Substitutions in an antibody Fv against Immunity protein 50

An arginine on a loop of the target, bacterial Immunity protein 50, was the most distinctive residue of this site, because both chains of the starting antibody Fv met on it. The structures and outcomes described here came from a structural model, so they are plausible predictions that no experiment has checked.

Target sequence: MKYIAQIIEFNEDLEFILKIKVRNEILEVFSSSIPSCIDLKKNYLIDLEATIFDNYLIEKIHYPHQIKQIDNSLRYEIIGYLKEGKIDVNGLIFEDDILNRDFFYLDNNTVKWTIDRINADFDDRD

Starting design: VH: QVQLVQSGAEVKKPGASVKVSCKASGYTFYGHQLNWVRQAPGQGLEWMGEIDPFFGVTYYDEKFQGRVTMTRDTSISTAYMELSRLRSDDTAVYYCARADEEDPVNFEYWGQGTTVTVSS VL: DIQMTQSPSFLSASVGDRVTITCRASQHNSNLFAWYQQKPEKAPKRLIYKASTLQSGVPSRFSGSGSGTEFTLTISSLQPEDFATYYCQQQEFDTYTFGQGTKLEIK

Predicted starting complex, target first:
Amino acid sequence: MKYIAQIIEFNEDLEFILKIKVRNEILEVFSSSIPSCIDLKKNYLIDLEATIFDNYLIEKIHYPHQIKQIDNSLRYEIIGYLKEGKIDVNGLIFEDDILNRDFFYLDNNTVKWTIDRINADFDDRD
Amino acid sequence: QVQLVQSGAEVKKPGASVKVSCKASGYTFYGHQLNWVRQAPGQGLEWMGEIDPFFGVTYYDEKFQGRVTMTRDTSISTAYMELSRLRSDDTAVYYCARADEEDPVNFEYWGQGTTVTVSS
Amino acid sequence: DIQMTQSPSFLSASVGDRVTITCRASQHNSNLFAWYQQKPEKAPKRLIYKASTLQSGVPSRFSGSGSGTEFTLTISSLQPEDFATYYCQQQEFDTYTFGQGTKLEIK
């Protein structure tokens, strides 16, 4: 999904990692497409993607929607609404075909979804 | 062809509410956000808010927060904008508008507009 | 606070003229910028998006440029059908802002 974001922090010592503000969330993300000239006052068009490497962790839960970083990692615990392979958390929408293929029994429920990182792809060509 | 067709003109008294509809065709309705923009007579364009039809999630401009409600009915591919506690300065043409997939922040498609007149 | 100022508010020109309309934002957003044309009693029509990308079906005499805080719409040779009101637009985070408009009239 495409969003408007600001880069609020970039640490030169942590290549490919930056903090962005998008919607009402501050997210630490991985990006291999970070703009060559970072402007902290600029609005960027980005694409956000959830990445899961090994263990696919998702379960039904009754809890307020939130996106929460797991300490000392790029991992996130997403509590949001699952519908047709998409999870909405406070206006951020993450999509994975596996959600519809293997976890359809959770469809139309609030779920806790654990992801390994959020990838951001910057559209700085236009 | 993408098409947005709005409901007809409305005349309202101050303090009333108005609900404008926008029927979409020519695309997957729930796959694209819809925006509402208004234009007072002789004035510029003013963005009111957006709705994501898939989840029903809305974002409103601060000026309209608390007075505007945006909804949709995906079974008939129709979005709605309701503005309550109308004032004379709410007299305007109200548009629904949709971005394309290449640029989700700008509006390629516009409805024909719905004139709302608020007068005693 | 991000402010957007469109100039001029009013422009009188002749067919064949080259005209320039400018929008200034108080801060940033170099590629999330659009230009619209509106004729009386019609919905706006998008001309330019992503600051400089021409909408399909829009004549090549229209062009957009700019980045950062200043964006420009240029009409290289004015035609009779180009007399209209022009609006710039940017997205400021989760909200949208339009310029106040430029009315382009026949001299």

Numbering is sequential along each chain rather than by an antibody scheme, and binder residues are marked VH or VL. The arginine, target R23, formed salt bridges with VH E50 and VL D94 while VH Y59 lay against it. Elsewhere, VH F54 and F55 in CDR-H2 covered a patch made of target Y81, K83, E84, K86, D88 and I93. CDR-H3 and the VL loops met the strands carrying target K2, I4, Q6, K21 and L45, along with the target loop from K41 to N43.

The first variant, VL K50->Y, left predicted binding about the same as in the starting design. The CDR-L2 lysine had paired with target D123, whereas the tyrosine lay against target R125 and hydrogen-bonded to it. VH D103 also gained a salt bridge to that arginine, but packing on target K21, N43 and L45 was lost. Gains and losses may have cancelled, and the start remained the running best.

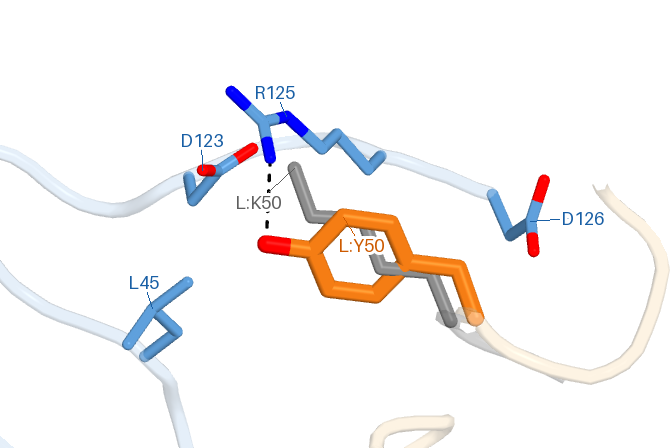
VL K50->Y is shown near target L45, D123, R125 and D126, with the old side chain gray, the new one orange and target residues blue. The close-ups each come from a single predicted structure, whose polar contacts are dashed; the text counts only contacts that most of the models share.

VH V57->P weakened predicted binding and was dropped. The valine, in CDR-H2, had only grazed target D88 and G91, and the variant could not be placed reliably on the target. With so little contact to lose, the likelier cost was in the backbone, where proline restricts rotation and removes an amide hydrogen.

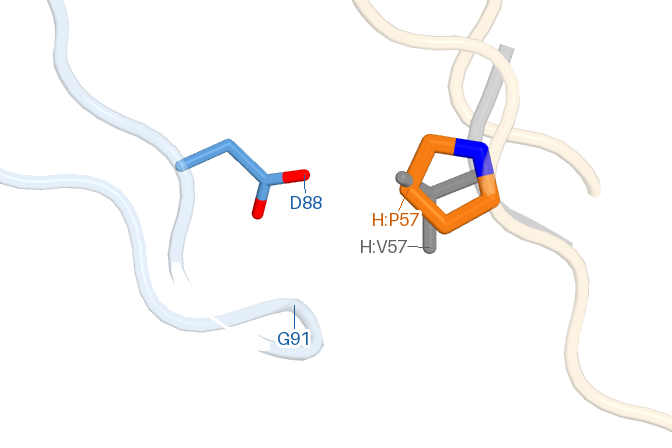
VH V57->P is shown with target D88 and G91.

Predicted binding was also weaker with VH E50->L, which was not kept. Leucine could not replace the salt bridge from this CDR-H2 glutamate to target R23. No dependable pose emerged, but an apolar side chain was probably a poor neighbor for the arginine's charge.

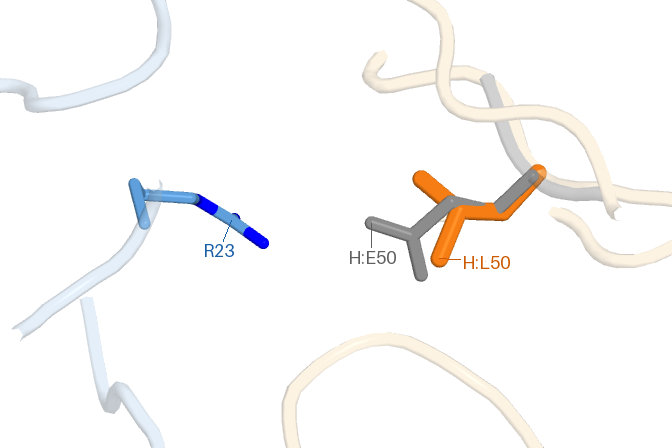
VH E50->L is shown beside target R23.

VH F54->K gave weaker predicted binding, so the start still stood. The phenylalanine had rested on target K83, E84 and K86, with a backbone hydrogen bond to K83. The variant's placement was uncertain, though losing the ring and bringing a positive charge up to those lysines could both have hurt.

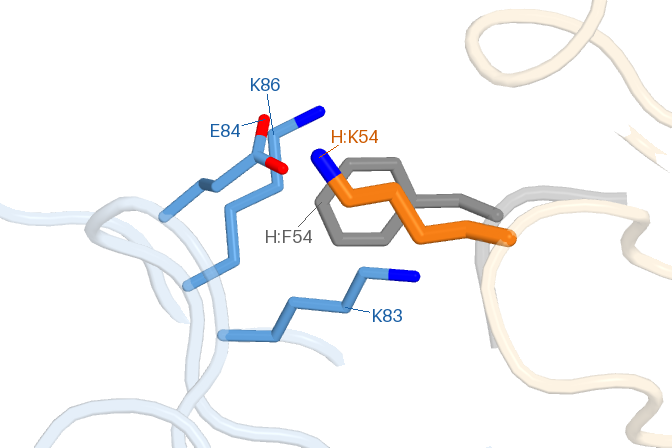
VH F54->K is shown with target K83, E84 and K86, the variant laid onto the earlier design's pose.

With VH D52->E, predicted binding became much stronger. The CDR-H2 aspartate had scarcely reached target I93, while glutamate packed against it. VH F55 also picked up target I87, although VL L32 lost target N43. Since the charge was unchanged, the benefit probably came from the extra methylene, which offered reach and a little apolar surface to the isoleucine. This variant became the running best.

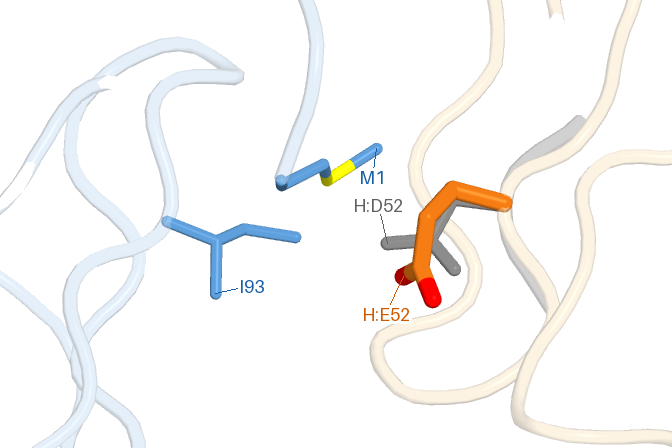
VH D52->E is shown with target M1 and I93.

On that background, VH F54->H made predicted binding much weaker and was discarded. The phenylalanine's hold on target K83, E84 and K86 gave way to a complex too uncertain to interpret. Histidine is smaller and more polar, so it may have been a poor cover for the aliphatic stems of those side chains.

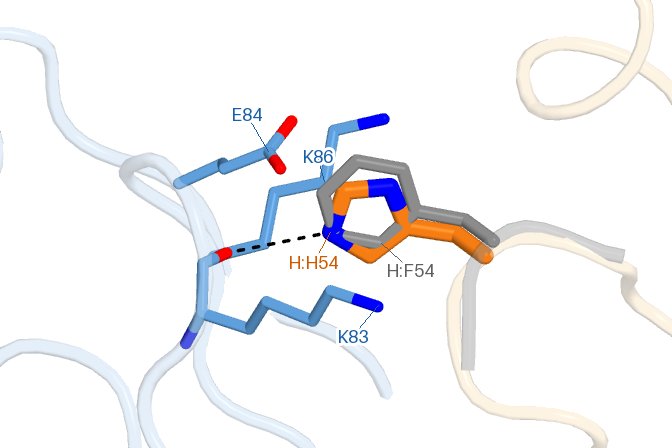
VH F54->H is shown with target K83, E84 and K86.

VH V57->L strengthened predicted binding. Where valine had only brushed target D88 and G91, leucine packed against target D88 and I93, though VH F54 slipped off target E84. A longer side chain again appeared to fill space around the target isoleucine. The substitution joined VH E52 in the running best.

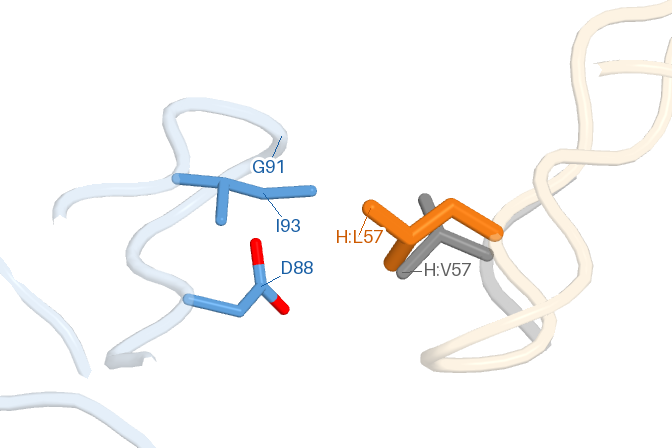
VH V57->L is shown with target D88, G91 and I93.

VH D103->Y made little difference to predicted binding and was not carried forward. The CDR-H3 aspartate had no lasting contact with the target, and the tyrosine found target L45. VL L32 regained target N43, but the salt bridge from VL K50 to target D123 disappeared, perhaps offsetting the added packing.

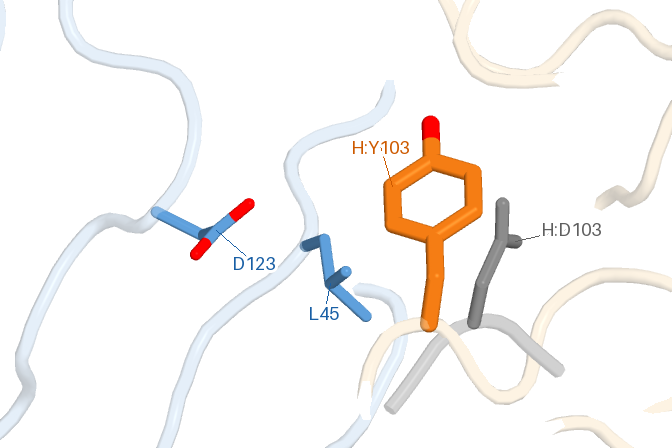
VH D103->Y is shown with target L45 and D123.

Much weaker predicted binding followed VH F54->Y, and the phenylalanine stayed. In the running best it lay on target K83 and K86 and kept its backbone hydrogen bond, while the tyrosine variant had no trustworthy pose. The added hydroxyl may have been hard to fit or to bury. Taken with lysine and histidine, this suggested a need for an apolar side chain, despite the charged surroundings.

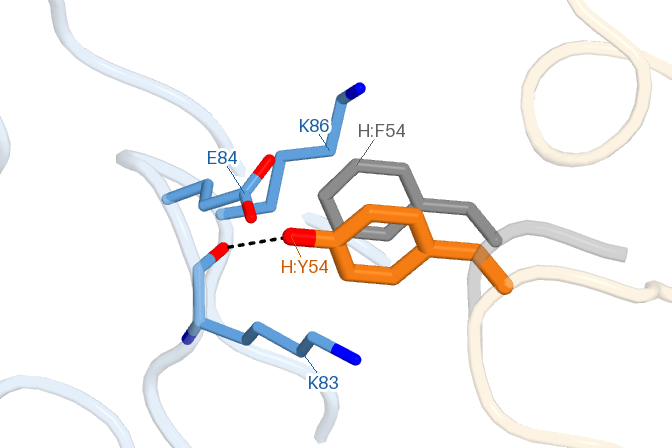
VH F54->Y is shown with target K83, E84 and K86.

Predicted binding was essentially unchanged by VH D103->G, so the running best kept its aspartate. Neither residue held a steady contact with the target. Since glycine and tyrosine both fared about as well as aspartate, this position seemed to contribute little.

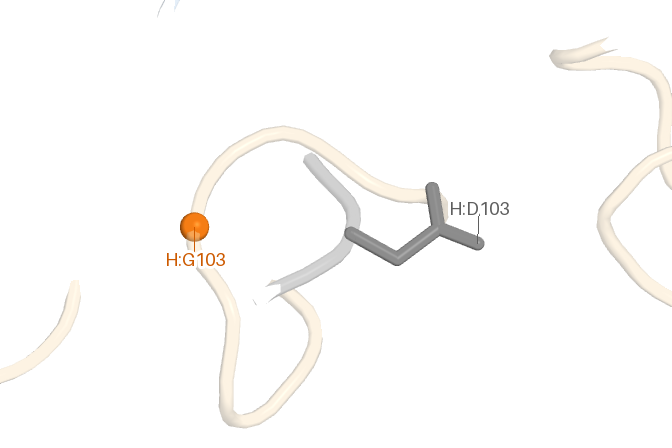
VH D103->G is shown with the old binder laid onto the new pose and no target residue near enough to draw.

VH Y59->Q led to weaker predicted binding and was set aside. The CDR-H2 tyrosine had packed against target R23, which the glutamine hardly reached. An aromatic ring gives arginine a broad face to lie on, and a flexible amide probably could not supply that.

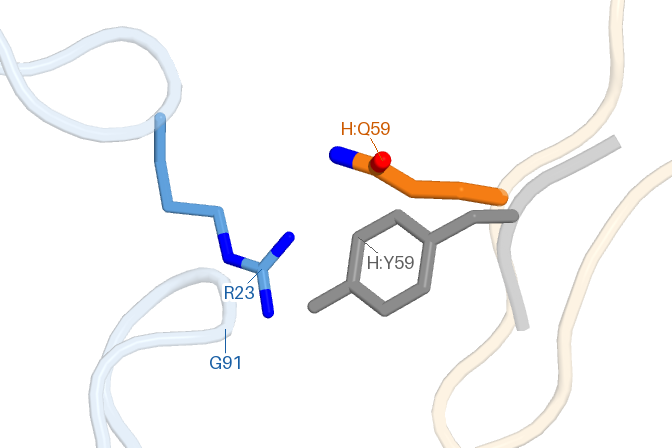
VH Y59->Q is shown with target R23 and G91.

After VL N29->D, predicted binding stayed about level, and the substitution was not kept. The CDR-L1 asparagine had hydrogen-bonded to target D39, whereas the aspartate only skimmed target K41, K42 and N43. Either that bond was worth little, or attraction to the nearby lysines made up for it.

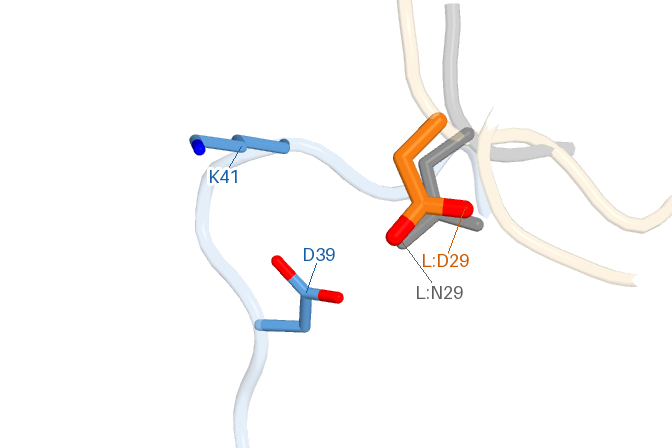
VL N29->D is shown with target D39 and K41.

VL E92->G produced stronger predicted binding and entered the running best. Its own contacts did not explain why, since the CDR-L3 glutamate had only grazed target N43, and glycine did no more than graze target I4 and N43. The gains lay elsewhere, as VH F54 recovered target E84, VH L57 reached target G91 and VL S30 hydrogen-bonded to target D124. Removing a little-used side chain, or freeing the backbone, may have let the Fv settle more closely.

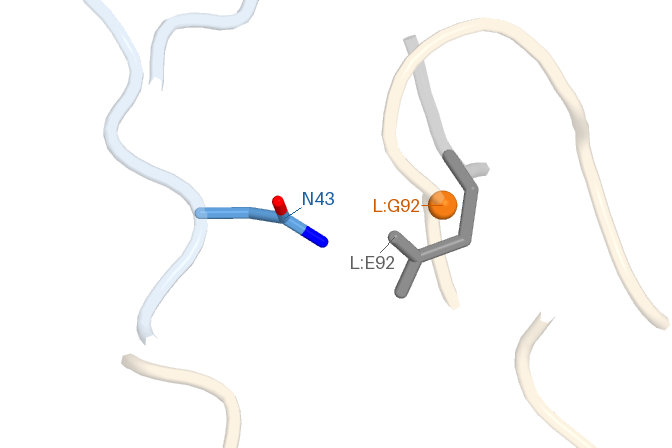
VL E92->G is shown beside target N43.

Restoring valine with VH L57->V made predicted binding weaker, so leucine was retained. It had packed against target D88, G91 and I93, while valine made only glancing contact with target D88 and G91. The salt bridge from VL D94 to target R23 was lost too. Leucine had now outperformed valine on two backgrounds, supporting the idea that reach mattered here.

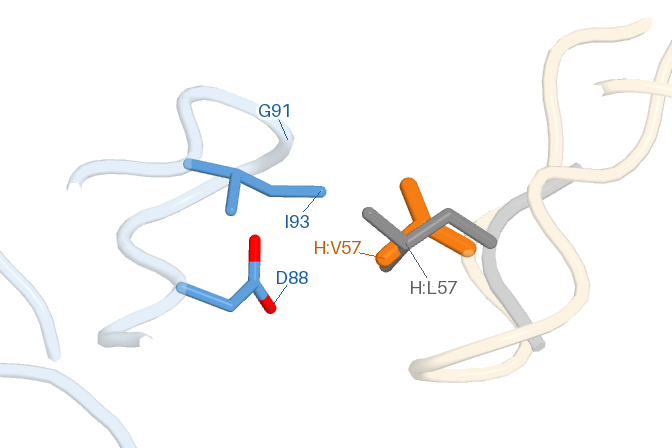
VH L57->V is shown with target D88, G91 and I93.

VL F93->V also weakened predicted binding and was dropped. In the running best, this CDR-L3 phenylalanine spread across target I4, A5, Q6, K21, V22 and R23. Valine kept only target Q6, and VL S30 lost its hydrogen bond to target D124. Hydrophobicity alone was apparently not enough without the size to span these strands.

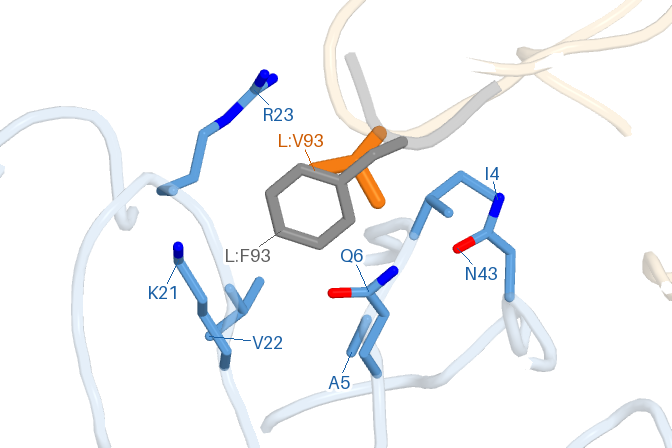
VL F93->V is shown with target I4, A5, Q6, K21, V22, R23 and N43.

VH Y30->T had no clear effect on predicted binding and was not adopted. Neither side chain at this CDR-H1 position engaged the target steadily, which probably explained the tolerance. Across the interface, VL L32 exchanged target N43 for target L45.

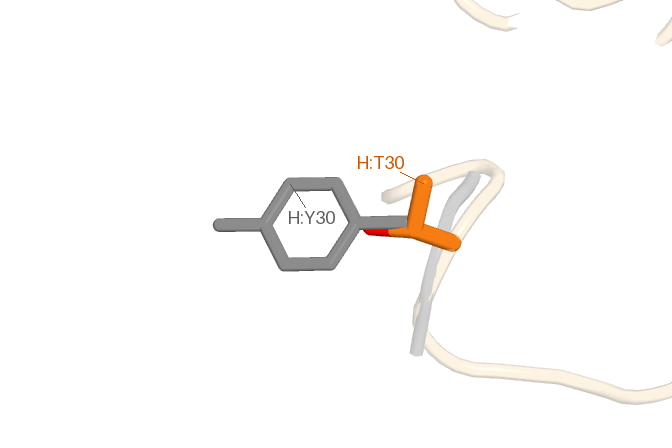
VH Y30->T is shown with no target residue near enough to draw.

With VH Y59->D, predicted binding was much weaker, and the tyrosine was kept. The aspartate replaced ring packing on target R23 with a salt bridge, but VL D94 lost its own bridge to that arginine. CDR-L1 contacts shifted as well: VL S30 lost target K42, VL L32 moved from target N43 to L45, and VL N29 gained a hydrogen bond to target N43. As with glutamine, losing the ring was probably costly. The larger penalty here may have come from crowding another carboxylate around an arginine already served by VH E50 and VL D94.

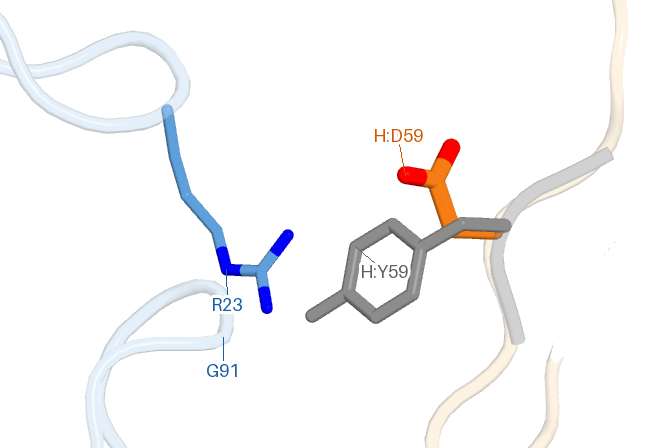
VH Y59->D is shown with target R23 and G91.

The best design overall carried VH D52->E/V57->L and VL E92->G. Its predicted binding was much stronger than that of the start, and its interface was modelled with confidence.

Final design: VH: QVQLVQSGAEVKKPGASVKVSCKASGYTFYGHQLNWVRQAPGQGLEWMGEIEPFFGLTYYDEKFQGRVTMTRDTSISTAYMELSRLRSDDTAVYYCARADEEDPVNFEYWGQGTTVTVSS VL: DIQMTQSPSFLSASVGDRVTITCRASQHNSNLFAWYQQKPEKAPKRLIYKASTLQSGVPSRFSGSGSGTEFTLTISSLQPEDFATYYCQQQGFDTYTFGQGTKLEIK

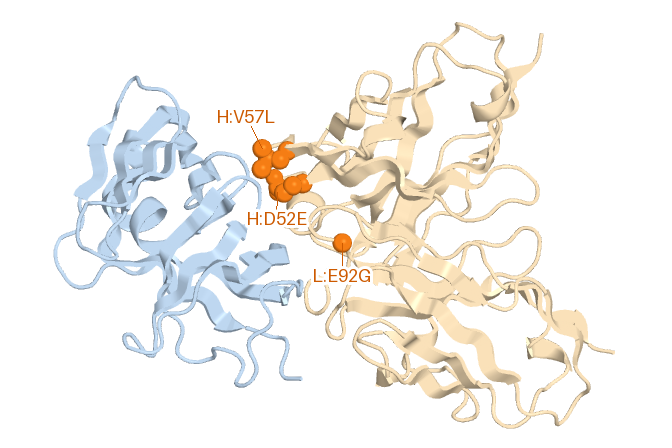
The whole final complex is shown with the target pale blue, the binder pale orange and the side chains that differ from the start as orange spheres.

Taken together, the predictions favored close packing of CDR-H2 on the target patch from Y81 to I93. That meant glutamate at VH 52 and leucine at VH 57, both long enough to reach target I93, and phenylalanine at VH 54 against target K83 and K86. VH F55 packed broadly there too, though it was never varied. Around target R23, they favored an acid at VH 50 and an aromatic ring at VH 59, alongside the salt bridge from the untested VL D94. In CDR-L3, they preferred glycine at VL 92 and a large ring at VL 93 to span the target strands carrying I4 and K21.

The substitutions to avoid, by the same predictions, were polar or charged replacements for VH F54, even tyrosine, along with proline or valine at VH 57, an apolar residue at VH 50 and a small one at VL 93. Giving up the ring at VH 59 was also disfavored, especially for another acid. The changes tried at VH 30, VH 103, VL 29 and VL 50 made little predicted difference.